# Mutating a minibinder against a phage tail protein

The target is a phage tail protein, or possibly one domain of it. Its binding site is a patch of β-strands and their neighbouring loops, with both hydrophobic and charged side chains.

Target sequence: MYKIIISVNNNEEVWTLPHCPPDFPIPQPEQHHETYEGLSRDYRRIGPLGLRHMEWTALLPVHRYPFMPSEASADGWAYVDFFDRWRDKKMPFRLIVLDSKGAARLNMPVTVNSFDVTVRKNGDLEYSIAVTEYRFIT

Starting 70-residue minibinder: SVDEQIERIRKLAPGLSEEDIAEIREILEKMARSGNNVSGFSLKELISIFEANGLDPKVVEALREALRNQ

Structure prediction before any mutation:
């Protein structure tokens, strides 16, 4: 089973997400080439890679379930508070995805475009999140 | 626990300095304070988390090499 880990502010907080959706895409950046029209023919300039984007929907349970990684919390509202806290501070997050062998297949700073939470009848939370890769200005 | 994972790391790579161990411990302690059960991670997962969160690349490579040689 793969794992999703979110960290912030040089590891001040590190959270393991409690539910890994079944089809987690690995984002691929768009490449921004330019085409120039010449008198007799067109020309192409190879451009830079754009920012990666991704979104998913998953659970933040308030009960412990067998699908949850043992390191993850069953306090779904603590995850909501975590995202609210650091988004309010205008801090980027670090998104880490580990494969079943423990190798990091994704490790990138991100900003959160949207984070929407609904409460299910049994009290468990469902969230939708959209993120865009963040590049630190040097 | 954090102590259990530190002992696993010491056994894996006994040549690590106490400074390196202290840095690893700091990351593990921050993870535990965030509500993680750090005992749920394998050593390979922990090394990947350490690397992602800025542990010295030389230490990361030493840990990975030690793990490959088990």

At the start, the binder's second helix and the loop after it lay along target N10 to T16, and the loop also reached target E71. The third helix covered target K3, I5, I96, L98 and G102. Each step below mutated the running best, beginning with this design. All structures and outcomes here were computed, and none came from an assay.

## Step 1: N36S/N53L

Per the model, N36S/N53L probably boosted affinity by a large margin, and it became the running best. At the end of helix 3, N53 had hydrogen-bonded to target S7 and N11. Leucine gave up those side-chain bonds, kept the backbone bond to N11, and added packing against target V14 and I96. In the loop, S36 still bonded to the backbone of target V14 and T16. Covering hydrophobic surface with leucine is a plausible source of the gain, although neither mutation was tried alone.

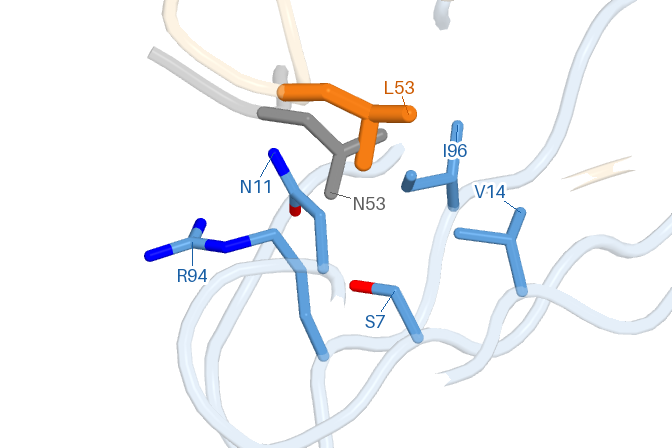
N53L near target S7, N11, V14 and I96, with the old side chain in gray, the new one in orange and target residues in blue. Throughout, dashed lines are the polar contacts of just the one model drawn; only those that persist from model to model count as bonds in the text.

## Step 2: S36E/E45P

The S36E/E45P variant seemed, in the prediction, to bind far less strongly than the running best. The model could not place it reliably. Binder S36 had bonded to the target backbone, and E45 had formed a salt bridge with target K3. Proline cannot make that bridge and may have distorted helix 3, while glutamate at 36 would bring negative charge toward target E71.

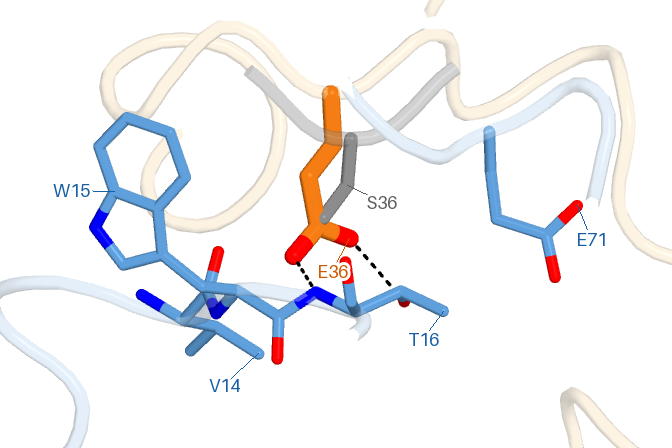
S36E near target V14, W15, T16 and E71.

## Step 3: M31L/S48I

Modelled binding after M31L/S48I moved sharply downward, and no dependable complex emerged. M31, in helix 2, had rested on target V14, and S48, in helix 3, had hydrogen-bonded to the backbone of target G102. Isoleucine has no hydroxyl and may be too bulky so near the target's main chain, though the leucine could also have contributed.

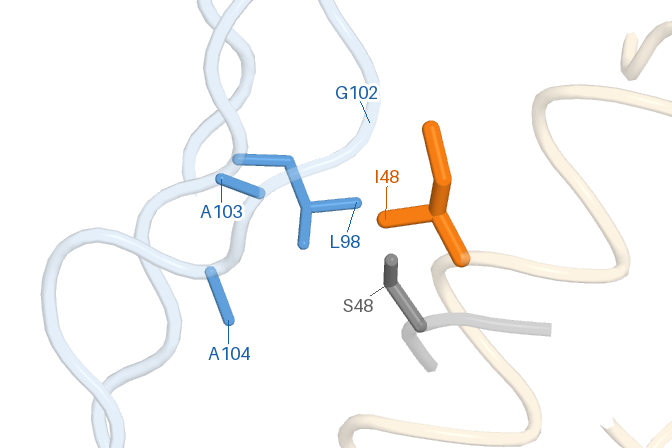
S48I near target L98, G102, A103 and A104.

## Step 4: G35Q/L53D

Per the model, G35Q/L53D probably lowered affinity greatly, leaving the binding mode uncertain. Aspartate put a charge where L53 had covered target V14 and I96, and burying a charge against such side chains is usually costly. Binder G35 had only grazed the target, but glycine may have allowed a loop shape that glutamine resists.

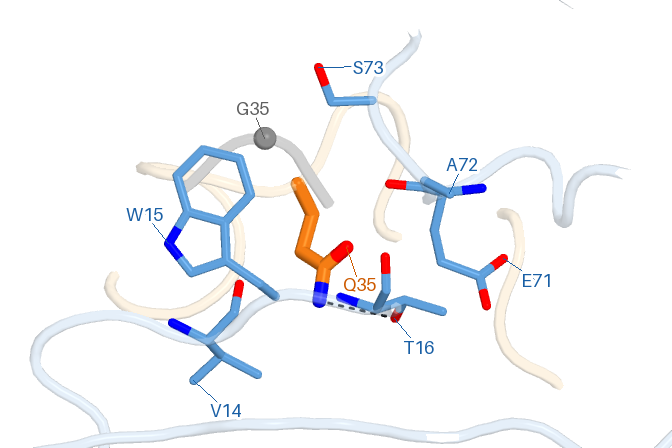
G35Q near target W15, E71, A72 and S73.

## Step 5: N37R/E45D

The N37R/E45D variant was predicted to bind much less strongly than the running best. In the loop, R37 kept the main-chain bond to target E71 and added a bond to the backbone of S70, but it sat against the like-charged target R64. The shorter D45 kept the salt bridge to target K3 while losing its packing on K3 and L98. Binder F41 also came away from target K3 and I5. Repulsion and looser packing may have outweighed the new contacts.

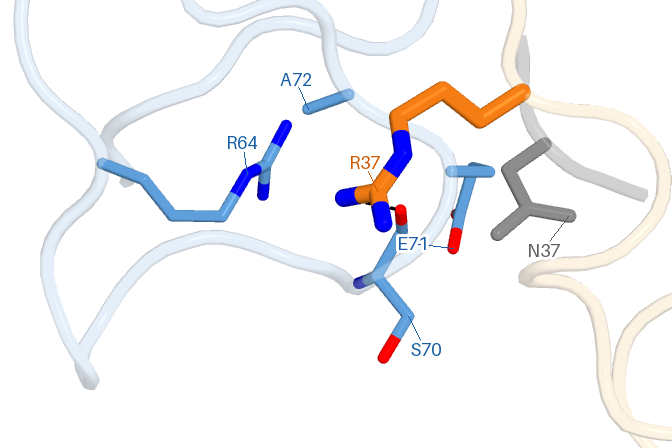
N37R near target R64, S70, E71 and A72.

## Step 6: G40V/A52I

Computed binding after G40V/A52I fell steeply, with no trustworthy placement on the target. G40, in the loop, had lain lightly against target K3, S70 and E71, and A52, in helix 3, had packed on target I96. Both mutations put a β-branched side chain in place of a very small residue, so crowding is a reasonable guess.

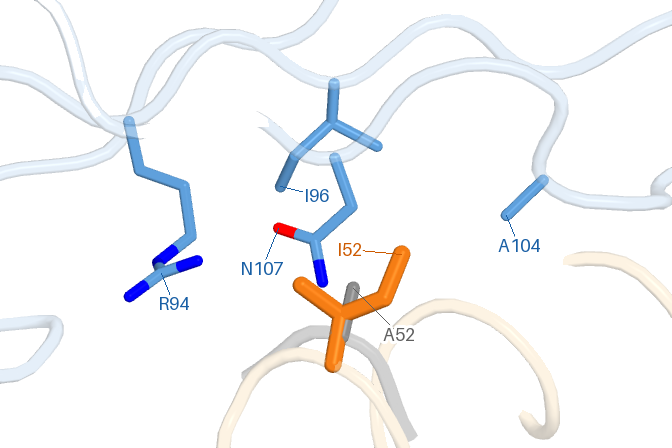
A52I near target R94, I96, A104 and N107.

## Step 7: S34M/S36H

Per the model, S34M/S36H probably lowered affinity. Both loop serines had hydrogen-bonded to the backbone of target V14, and S36 also to that of T16. Their replacements packed on target W15, with H36 reaching S73 as well, but made none of those bonds. The extra bulk apparently did not compensate for the lost hydrogen bonds.

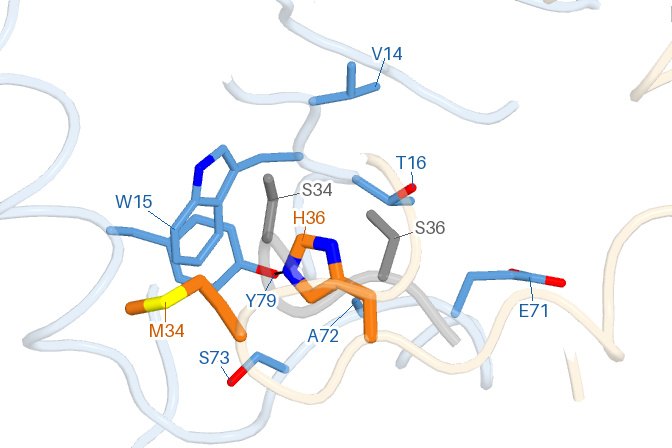
S36H and S34M near target V14, W15, T16 and S73.

## Step 8: E26K/L46I

The E26K/L46I variant was predicted to bind more strongly than the running best, and it was carried forward. Neither position 26 in helix 2 nor 46 in helix 3 made lasting contact with the target, before or after. The loop's contacts shifted, however: binder S36 traded its bond to the backbone of target V14 for one to that of E71, and N37 bonded to target S70. The effect was presumably indirect, and the contacts do not reveal its cause.

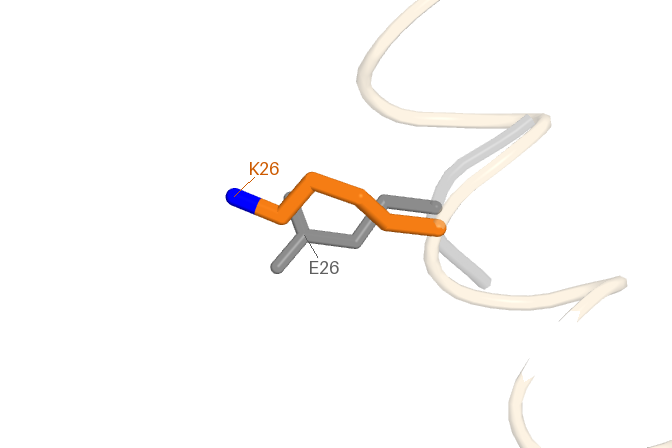
E26K, with no target residue near enough to be drawn.

## Step 9: G40P/I49M

Modelled binding after G40P/I49M dropped far below the running best. M49, in helix 3, packed on target I5 and L98 just as isoleucine had. P40 pressed on target S70 and E71, while binder S36 and N37 lost their recently acquired bonds to those residues. A rigid proline may have reshaped the loop unfavorably.

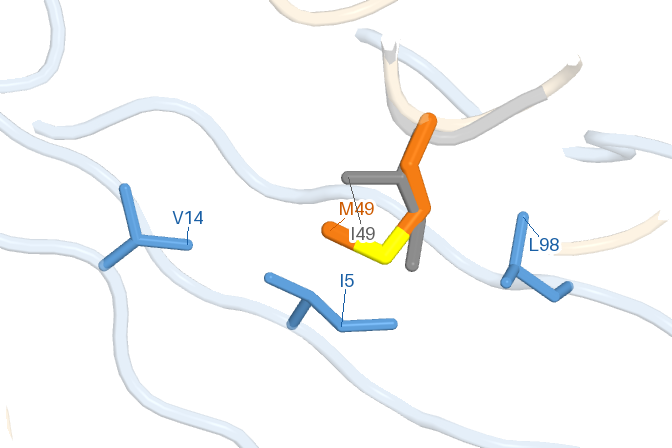
I49M near target I5, V14 and L98.

## Step 10: S34N/F41W/A52S

Per the model, S34N/F41W/A52S probably weakened affinity a great deal. In the loop, F41 had packed on target K3, I5, T16 and E71. Tryptophan touched only E71, to which it hydrogen-bonded, suggesting that the larger ring did not fit the same space. N34 lacked the serine's bond to the backbone of target V14, and S52 set a polar group against hydrophobic target I96. Any of these could have contributed.

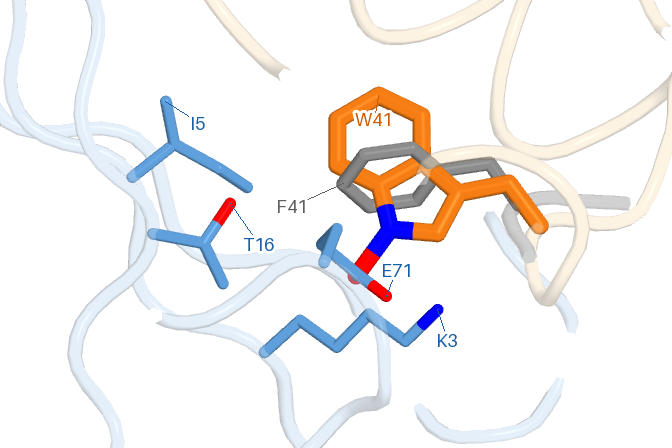
F41W near target K3, I5, T16 and E71.

## Step 11: K30L/K44N/E45L

The K30L/K44N/E45L variant was expected to bind far less strongly than the running best, and its position on the target was unresolved. K30, in helix 2, had only brushed the target. In helix 3, K44 had lain along target K101 and G102, and E45 had paired with target K3. Losing that packing and salt bridge may have mattered, but the three changes cannot be separated.

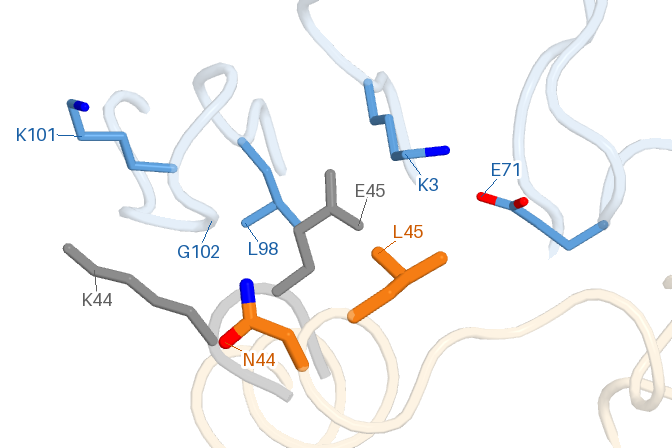
E45L and K44N near target K3, L98, K101 and G102.

## Step 12: G35N/K44E/E45Q

Predicted binding after G35N/K44E/E45Q moved downward. N35 gained hydrogen bonds to target V14 and T16, while neighbouring binder S36 rearranged its contacts with target E71. Q45 kept its packing but replaced the salt bridge to target K3 with a hydrogen bond. E44 scarcely reached target K101 and G102, despite a charge complementary to the lysine. The losses along helix 3 may have exceeded the gains in the loop.

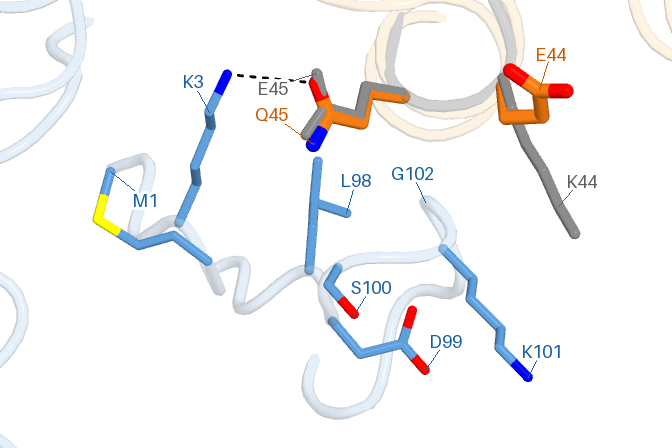
E45Q and K44E near target K3, L98, K101 and G102.

## Step 13: R33K/F41V/A62Q

Per the model, R33K/F41V/A62Q probably raised affinity greatly, and it became the running best. The binder shifted on the target. In the loop, R33 had made no lasting contact, whereas K33 bonded to the backbone of target V14 and packed on W15 and S73, largely taking over from binder S34. V41 gave up the phenylalanine's packing on target K3, I5 and T16, stayed against E71, and bonded to S70 through its backbone. Binder K30 settled on target E12 and V14, while Q62, in helix 4, stayed clear of the interface. The smaller valine may have permitted this new seating, but no variant isolated it.

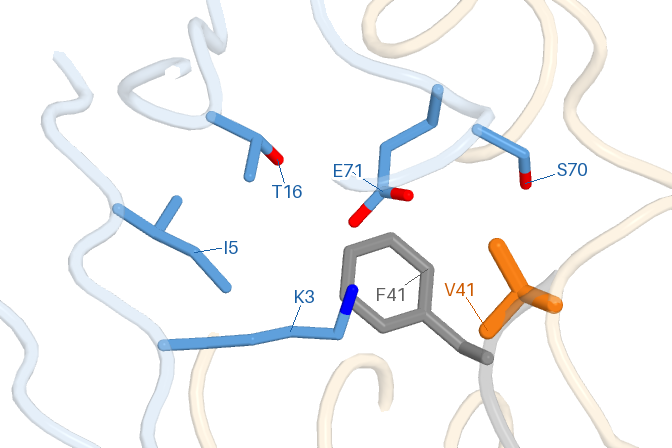
F41V near target K3, I5, T16, S70 and E71.

## Step 14: G35K/L53F

The G35K/L53F variant appeared in the model to bind much less strongly than the running best, with no reliable complex. Phenylalanine is hydrophobic but may be too large for the space L53 filled among target N11, V14 and I96. Binder G35 now lay near target R64, so lysine there risked repulsion as well as a stiffer loop.

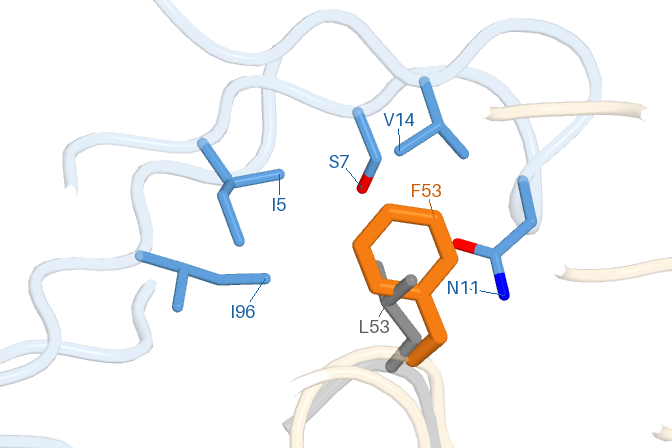
L53F, laid onto the earlier design's pose, near target N11, V14 and I96.

## Step 15: E19K/S36M

Computed binding after E19K/S36M moved steeply downward. Position 19, in helix 2, had no steady contact in either form. M36 spread over target V14, W15, T16 and E71 but lost the serine's bond to the E71 backbone. Binder K30 and K33 also lost their bonds to the target backbone, although S34 regained one. Methionine may have displaced the loop from its better seating.

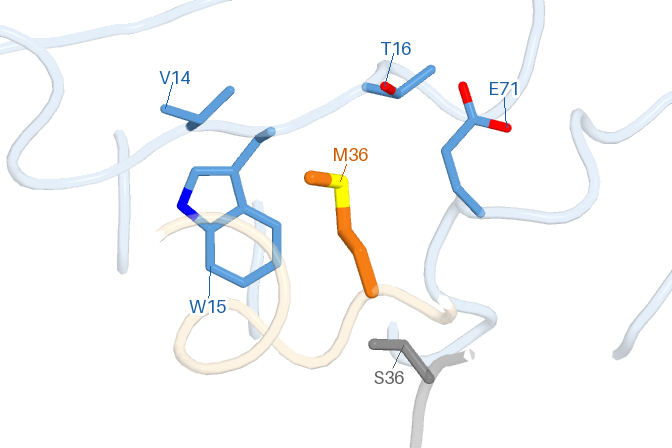
S36M, with the old binder laid onto the new pose, near target V14, W15, T16 and E71.

## Step 16: K30Y/S48Q/L53N

Per the model, K30Y/S48Q/L53N probably cut affinity severely, and no convincing placement was found. K30 had bonded to the backbone of target E12 and packed on V14, a reach that rigid tyrosine might not match. Glutamine added bulk where S48 lay against target G102. The return to asparagine at 53 removed the leucine that had covered target V14 and I96.

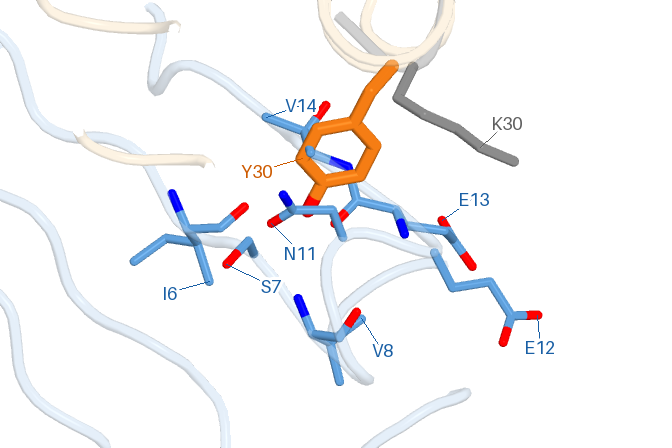
K30Y, laid onto the earlier design's pose, near target N11, E12, E13 and V14.

## The final design

The best design came from step 13 and carried E26K/R33K/N36S/F41V/L46I/N53L/A62Q. It was predicted to bind far more strongly than the start, with a confidently modelled interface.

Final sequence: SVDEQIERIRKLAPGLSEEDIAEIRKILEKMAKSGSNVSGVSLKEIISIFEALGLDPKVVEQLREALRNQ

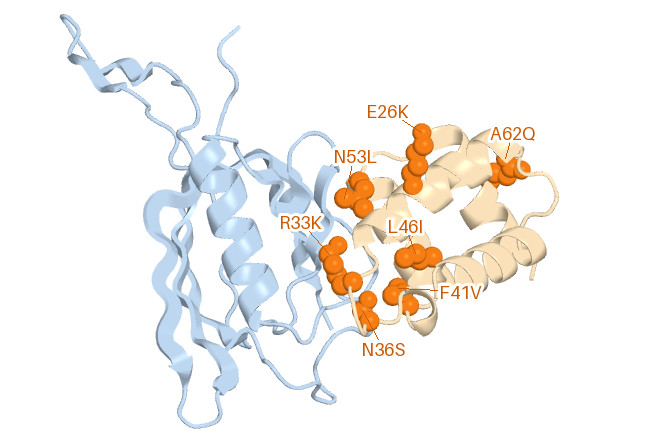
The final complex, with the target in pale blue, the binder in pale orange and side chains that differ from the start as orange spheres.

## What this target wants from a binder

Mutations always came in groups, so preferences at single positions are inferences. The predictions favor modestly sized nonpolar side chains over the target's strands: binder L53 on V14 and I96, A52 on I96, I49 on K3 and I5, and M31 on V14. They also favor a small serine at binder position 48, against target G102.

Beside that patch, the favored designs hydrogen-bonded to exposed target backbone. In the final design, binder K30 reached E12, K33 reached V14 and S36 reached E71, while the main chain of binder N37 and V41 held target S70. This loop fared best with glycines at 35 and 40, serine at 36 and valine at 41.

The predictions argue against bulk at binder positions 36, 40, 48 and 52, against polar or aromatic residues at 53, and against positive charge near target R64. Every variant that replaced binder E45 also fared worse, although its salt bridge to target K3 was not among the final contacts.